Designing a minibinder against an SH3 domain-containing protein

An exposed protein strand poses a double chemical problem. Its backbone offers hydrogen bonds only to a partner in the proper register, while the side chains around it, some greasy and some charged, each call for a different kind of neighbour. The target here, an SH3 domain-containing protein from Devosia limi, presented such a site to a minibinder of 93 residues.

The target sequence was: MLKPSRFNIALPEVEVLYFFPPDTFVLAACDYDRPYDEPISVSKGALVRPVTDGSMDTDFMGWTWCVGVDGRAGWTPNSWCEPSEGGWRLQRDFSALELSVKKGDRLRVIYSESGFLFCETASGDRAWLPDAVTALEVLADTRAPAA

The starting binder was: MKRRIRVDDLVDKNGRKLEEVVETVEKTVEETAGSTPTFIEVEKLSEGTIRIVAEVEAYESDIYDVLIEAVEKLYEEFGLKAFFEVYFRRKRR

Here is the predicted structure of the unmutated complex.
Amino acid sequence: MLKPSRFNIALPEVEVLYFFPPDTFVLAACDYDRPYDEPISVSKGALVRPVTDGSMDTDFMGWTWCVGVDGRAGWTPNSWCEPSEGGWRLQRDFSALELSVKKGDRLRVIYSESGFLFCETASGDRAWLPDAVTALEVLADTRAPAA
Amino acid sequence: MKRRIRVDDLVDKNGRKLEEVVETVEKTVEETAGSTPTFIEVEKLSEGTIRIVAEVEAYESDIYDVLIEAVEKLYEEFGLKAFFEVYFRRKRR
Repeated sequence: MLKPSRFNIALPEVEVLYFFPPDTFVLAACDYDRPYDEPISVSKGALVRPVTDGSMDTDFMGWTWCVGVDGRAGWTPNSWCEPSEGGWRLQRDFSALELSVKKGDRLRVIYSESGFLFCETASGDRAWLPDAVTALEVLADTRAPAA
Repeated sequence: MKRRIRVDDLVDKNGRKLEEVVETVEKTVEETAGSTPTFIEVEKLSEGTIRIVAEVEAYESDIYDVLIEAVEKLYEEFGLKAFFEVYFRRKRR
């Protein structure tokens, strides 16, 4: 079952984050091909250049197109960065890599950030997947979390 | 400033009461993030499964690592599956 946008409740001054128990899974509700094969991937403390002139836009509030020193670029969560001389600095390690999935693929979900789920594959790889292409597995005897 | 929901019949797999679990989470967040939660509410969803709603003003550290650790700790140490919903305000710069 697809539950679009249930985890994308981000406001400029107030953010809502969802964290899940270790055994929480989502299913891919459709095929999805990641849009970038080599997006930005940086370590904590890296300086990146945010593109704020309107040339890069997205429907997901809370992400900004950033370019790393090696020229790789990608949608970067605003909340993971702080202003610094010459750009923004990442406050933790970050890769913008997304998963490519087939309908029915099962992924462990760790948390959600601004409309994207951070997931782990069966092989242990961690990457992003848009919330809208997933459905949370039904939990027996539980109410759905408020969104 | 902060609120607790007392649920006397909610215990972890080792018999600890829910308020002890909540206090552990609050202490972990405060010590790691440098911010005291403005409220915490806990709801039992089913046996062994809870929903936690909290508001924090964490800014000076990475709240993500703290909360991931808290959810994993609740699972590993208390046997509780926690769906953690967190509201936070970023400190203005």

All structures and effects on binding described here were predicted by computation, and none was measured in a laboratory.

The binder's third strand paired with the target, its F84, V86 and F88 making backbone hydrogen bonds to target F19, L17 and E15, respectively. From the binder's second helix, Y64, L67 and I68 gathered around target F19, while D65 formed a salt bridge with target R92. Each step made one or two replacements in the baseline, meaning the best design up to that point, and was judged against it.

The first step was R90→L, in the binder's third strand, where the arginine had only grazed target E13 and E15. The variant ranked about level with the baseline and was not kept. Leucine settled against target E15, and binder F84 gained packing with target F19, but these contacts brought no evident advantage.

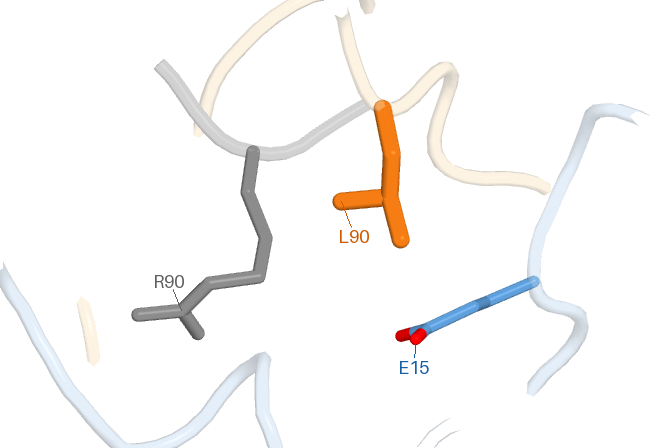
R90→L beside target E15, with the old binder laid onto the new pose, the old side chain in gray, the new one in orange and the target's residues in blue. Only one of the repeated predictions is pictured each time, with dashes for its possible hydrogen bonds; the text counts only contacts that most of the models share.

Step 2 combined K81→M and R89→S on the same strand. The lysine had rested on target P21 and the arginine on target V14. The ranking was essentially unchanged, so the baseline stayed. In a shifted pose, methionine still lay against P21, while serine found no lasting partner. A flexible, uncharged chain could apparently stand in for lysine here, and the V14 contact seemed dispensable.

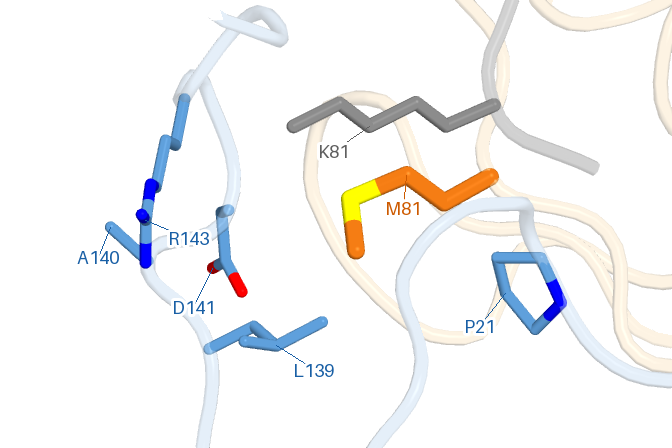
K81→M with target P21, L139, A140, D141 and R143.

In step 3, K81→Y and R90→Y replaced the lysine on target P21 and the arginine near target E13 and E15. This design ranked far lower and was discarded. It could not be placed reliably on the target. Rigid rings may have fitted poorly where flexible chains had been, although either replacement could have been responsible.

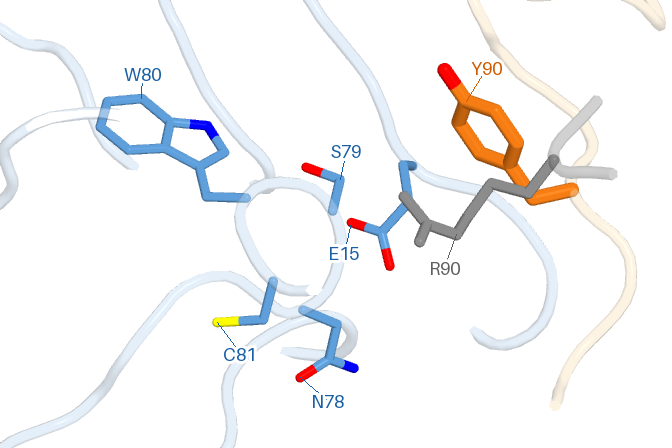
R90→Y with target E15, N78, S79, W80 and C81.

Step 4 paired E43→W, at a first-strand position with no regular target contact, with F83→E in the third strand. The phenylalanine had nestled among target F20, P21, L139 and P145. The pair ranked lower and was dropped. Its binding geometry was uncertain. Putting a carboxylate into a nonpolar patch was the likelier cause, but the tryptophan was not tested separately.

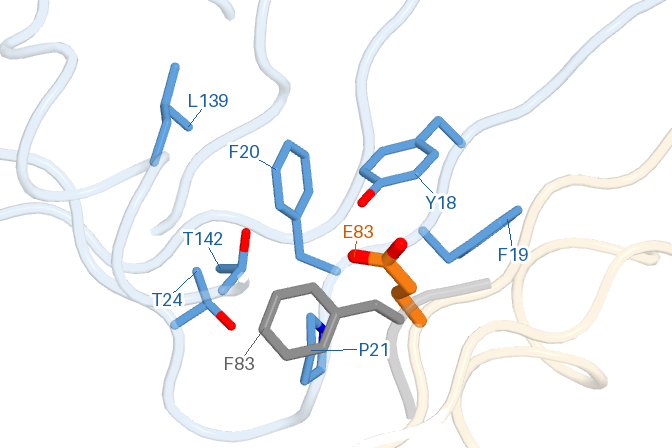
F83→E among target residues including F20, P21 and L139.

Next came S46→N and V86→I. Binder S46, in the first strand, had no persistent contact with the target, whereas V86 shared a backbone hydrogen bond with target L17. Step 5 ranked much like the baseline, which was retained. The pose moved and binder F84 gained packing against target F19, yet the bond to L17 survived. Both valine and isoleucine are branched residues suited to strands, which probably explained the tolerance.

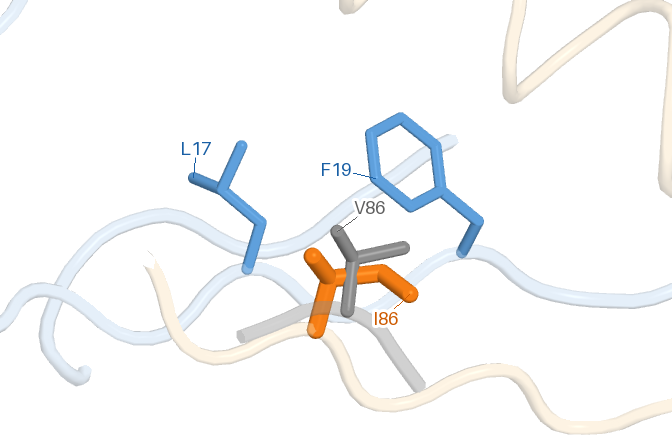
V86→I beside target L17 and F19.

Step 6 exchanged basic residues through K81→R and R90→K. The old lysine had touched target P21, and the old arginine had brushed target E13 and E15. The result ranked higher, and both replacements entered the baseline. Binder R81 kept the P21 contact and reached target D23 to form a salt bridge, while K90 lay loosely near target E15, N78 and S79. Arginine's longer reach and broad charged tip offered a plausible explanation, though the two replacements were not separated.

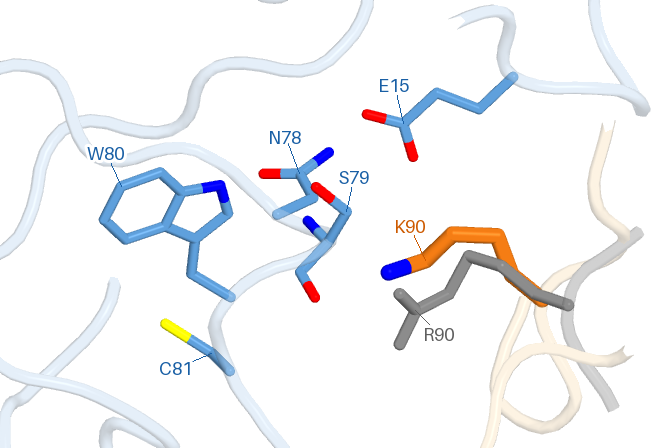
R90→K with target E15, N78, S79, W80 and C81.

In step 7, E85→H altered a third-strand residue that lay against target Y18. The rank hardly moved, and the glutamate was kept. Histidine leaned on the same tyrosine, suggesting that this contact did not depend on a negative charge.

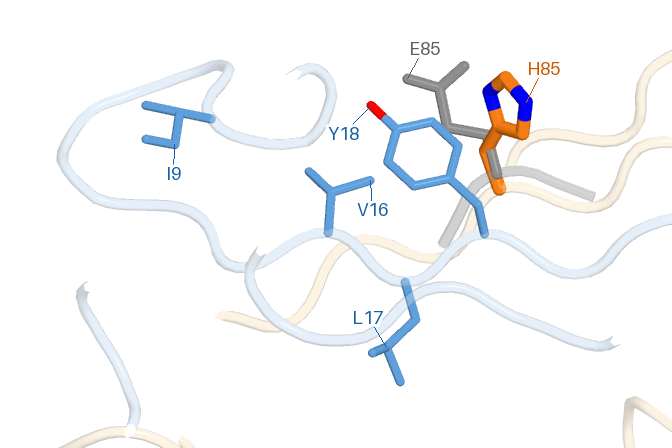
E85→H with target I9, V16, L17 and Y18.

Step 8 made the replacement Y75→A in the second helix, where the tyrosine had covered target P22 and D23. The alanine variant ranked lower and was set aside. It still touched P22 but no longer reached D23, and new packing of binder F84 on target F19 and binder R89 on target V14 did not compensate. Tyrosine probably suited this loop because it offered a ring to the proline and a polar tip to the aspartate.

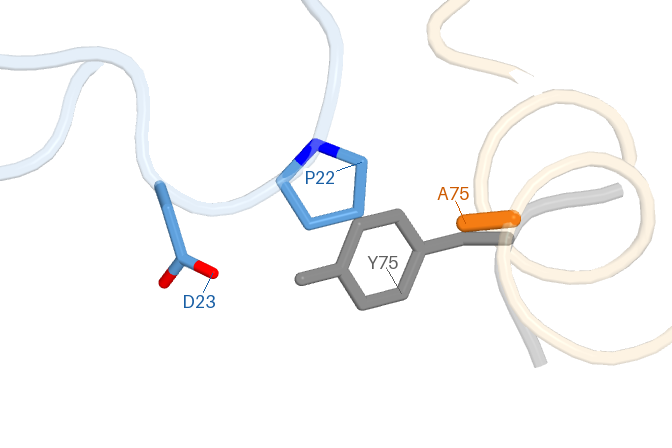
Y75→A beside target P22 and D23.

Step 9 tested R81→L alone, replacing the arginine that lay along target P21 and paired with target D23. The design ranked far below the baseline, so arginine stayed. No dependable pose emerged. Loss of the salt bridge may have contributed, but methionine had been tolerated here in an earlier background, so leucine's shorter, branched shape may also have mattered.

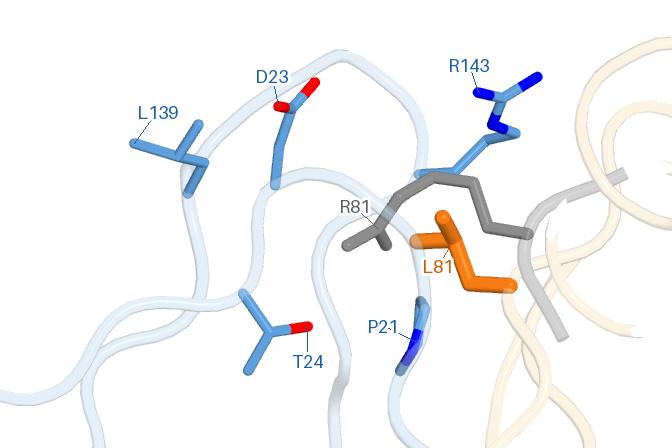
R81→L with target P21, D23, T24, L139 and R143.

Two helix replacements, D65→F and Y75→W, made up step 10. The aspartate had formed the salt bridge to target R92, and the tyrosine had contacted target P22 and D23. Together they ranked far lower, and neither was adopted. The prediction left the binder's position unresolved. Removing a charge pair, crowding the loop with a larger ring, or both could have accounted for this.

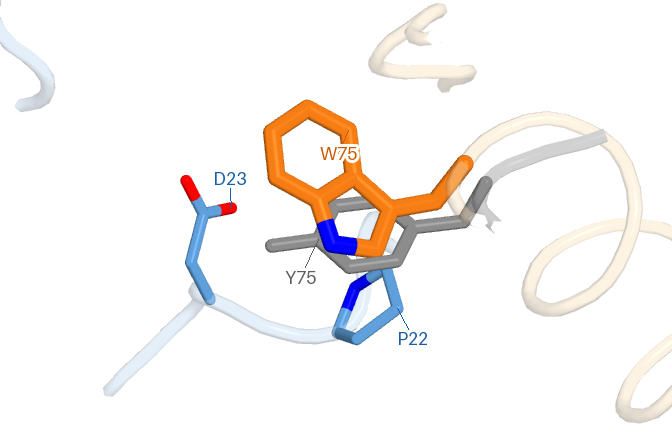
Y75→W beside target P22 and D23.

Step 11 joined Y75→N to R81→L, changing binder residues that between them had held target P21, P22 and D23. This variant ranked far lower and was rejected. It lacked a trustworthy pose, as the leucine variant had on its own, so little could be learned about the asparagine.

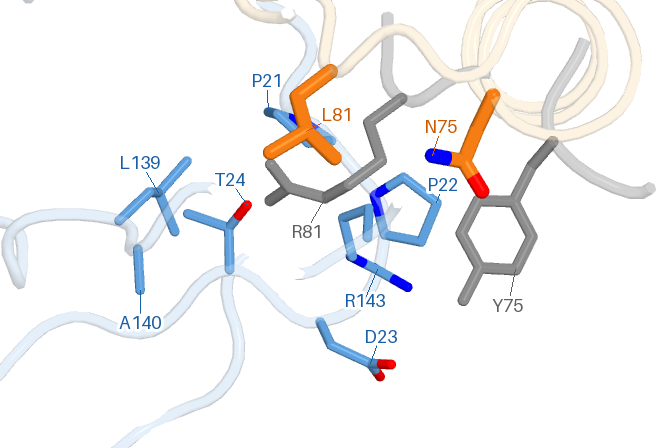
R81→L and Y75→N with target residues including P21, P22, D23 and T24.

In step 13's predecessor on the same baseline, step 12, the replacements were Y64→W and F83→W. Binder Y64 had sat among target L17, F19, W80, R92 and Y111, with hydrogen bonds to W80 and E113, while binder F83 had rested on target F20 and P21. The design ranked lower, leaving the baseline in place. W64 kept much of the packing and added target S79, but lost Y111 and the hydrogen bonds. W83 traded target P21 for L139. The larger rings seemed a poorer match, perhaps partly because tryptophan lacks tyrosine's hydroxyl, but their separate effects were unknown.

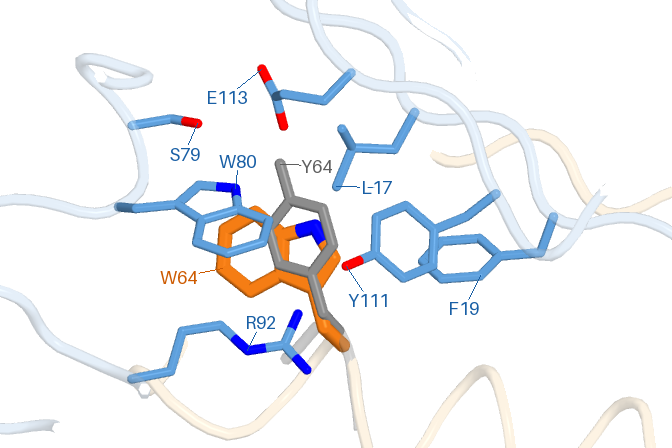
Y64→W among target L17, F19, S79, W80, R92, Y111 and E113.

R81→Q and F84→E followed in step 13. The arginine had engaged target P21 and D23, and the backbone of F84 had bonded to target F19. The combination ranked far lower and was abandoned. No credible arrangement of the complex was found. Glutamine could not preserve a salt bridge, and glutamate put a charge near a hydrophobic surface, so either might have disturbed the site.

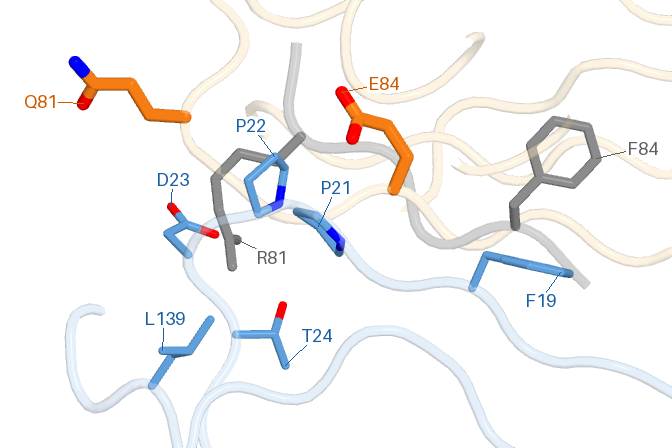
R81→Q and F84→E, with the variant laid onto the earlier design's pose, near target residues including F19, P21 and D23.

Step 14 introduced Y64→E and V86→E. The tyrosine had occupied the patch around target L17, F19 and W80, while the valine had bonded to the backbone of target L17 and touched F19. Ranking far lower, the variant was not carried forward. Its placement was too uncertain to read contacts from. A likely reason was the cost of stripping water from carboxylates to bring them against largely nonpolar side chains.

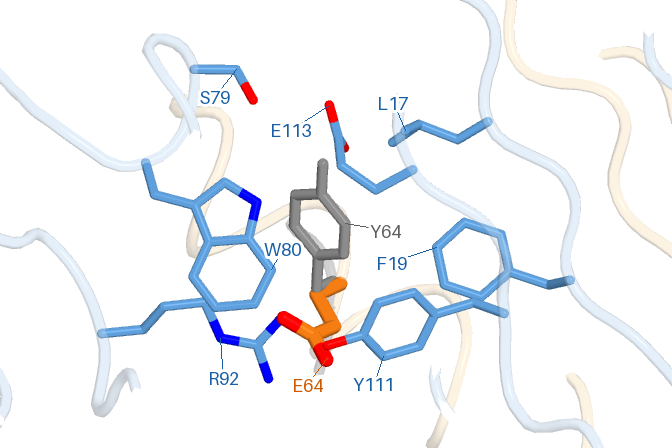
Y64→E, with the variant laid onto the earlier design's pose, near target residues including L17, F19, W80 and E113.

Step 15 was E60→I, at a second-helix position where glutamate had made no sustained contact with the target. It ranked far higher and became the baseline. Isoleucine packed against target W80 and Q91, and binder K90 gained a hydrogen bond to the backbone of target C81. Because this replacement was made alone, the gain could be assigned to it. A nonpolar side chain probably extended the helix's hydrophobic face onto a tryptophan that glutamate had been ill suited to cover.

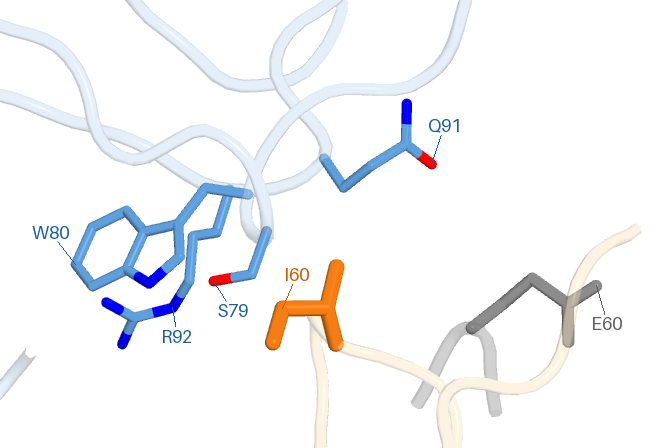
E60→I, with the old binder laid onto the new pose, near target S79, W80, Q91 and R92.

In step 16, V71→F changed a helix residue that had touched target P21, and R89→E changed a strand residue that had touched target V14. The design ranked lower and was not retained. Phenylalanine spread over target F20, P21 and P22, while glutamate made no stable contact. The pose shifted, bringing binder I63 and V86 onto target F19 and moving binder Y64 off target L17 and onto I110. Binder I60 lost target W80 and Q91. The bulky ring may have levered the helix aside, though the charge reversal could also have contributed.

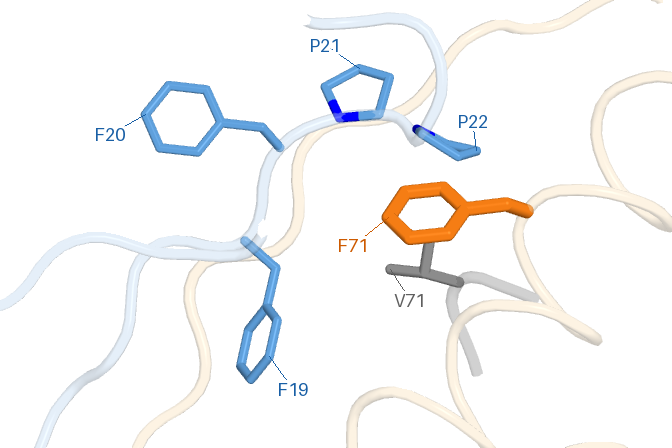
V71→F with target F19, F20, P21 and P22.

Step 17 placed E55→I in the second strand, where the glutamate had no consistent target partner. This ranked lower, and E55 remained. Isoleucine found no partner either. Elsewhere, binder Y87 gained target L11, but binder I60 lost target W80 and Q91, and binder K90 lost a hydrogen bond to the backbone of target S79. The effect appeared indirect, and the contacts did not reveal how it arose.

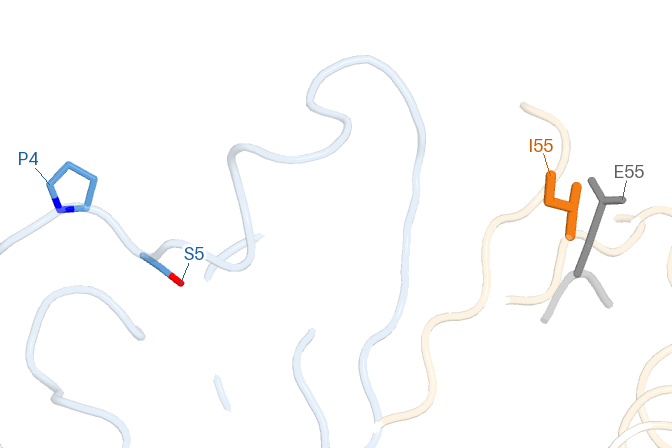
E55→I with target P4 and S5.

Step 18 combined L67→D in the helix with F84→T in the third strand. Both old residues had met target F19, the leucine through its side chain and the phenylalanine through its backbone. The variant ranked far lower, and the baseline stood. Both contacts persisted, and binder I63, E85 and V86 even gained packing on target L17, V16 and F19, respectively. Contacts alone therefore did not explain the fall. Burying aspartate against an aromatic ring, or weakening the binder's own core, might have done so.

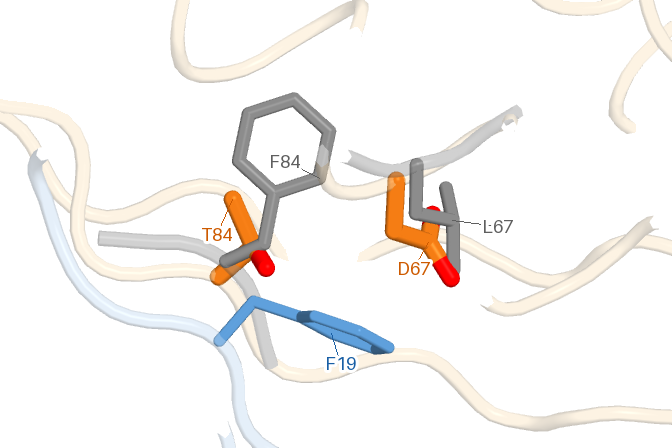
F84→T and L67→D beside target F19.

Step 19 made V66→T and V71→T in the second helix. V66 had no enduring target contact, and V71 had rested on target P21. The pair ranked higher, and both were kept. T66 still had no regular partner, T71 only skimmed target F19 through P22, and binder I63 gained packing against target L17. Threonine is close to valine in size and may have let the helix settle a little differently, but the contacts gave no clear reason and neither replacement could be credited alone.

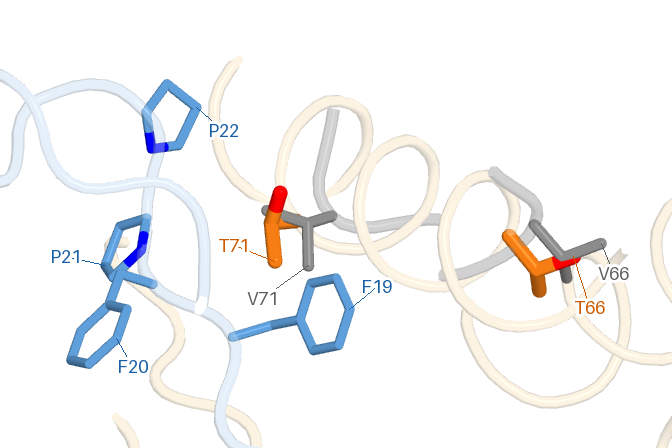
V71→T and V66→T with target F19, F20, P21 and P22.

The best design overall thus carried E60→I, V66→T, V71→T, K81→R and R90→K. It ranked far higher than the starting binder, and its interface was predicted with confidence.

Its sequence was: MKRRIRVDDLVDKNGRKLEEVVETVEKTVEETAGSTPTFIEVEKLSEGTIRIVAEVEAYISDIYDTLIEATEKLYEEFGLRAFFEVYFRKKRR

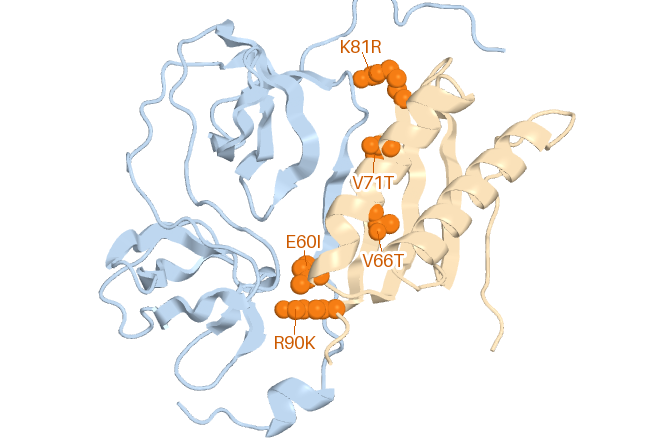
The whole final complex, with the target in pale blue, the binder in pale orange and the side chains that differ from the start as orange spheres.

For this target, the predictions favored a binder that paired its backbone at positions 84, 86 and 88 with the target strand and laid a largely nonpolar helix face alongside. On that face, aliphatic I60, I63, L67 and I68 together covered target W80, L17, F19, I110 and Y111, with isoleucine at 60 giving the clearest single gain. Binder Y64 supplied both a ring and hydrogen bonds, and F83 lay against target F20 and P21. Around the rim, the preferred design matched polar groups: binder Y75 and R81 met target D23, binder D65 met target R92, and binder K90 and R92 met target E82.

Binder positions 85 and 89 showed some latitude, and 86 accepted isoleucine. The predictions disfavored alanine at 75, leucine at 81 and isoleucine at 55. On the less direct evidence of paired replacements, they also disfavored acidic side chains at 64, 67, 83, 84 and 86, and bulkier aromatic ones at 64, 71, 75, 81 and 83. What they favored was closely fitted nonpolar packing at the centre of the site, with complementary charges at its edges.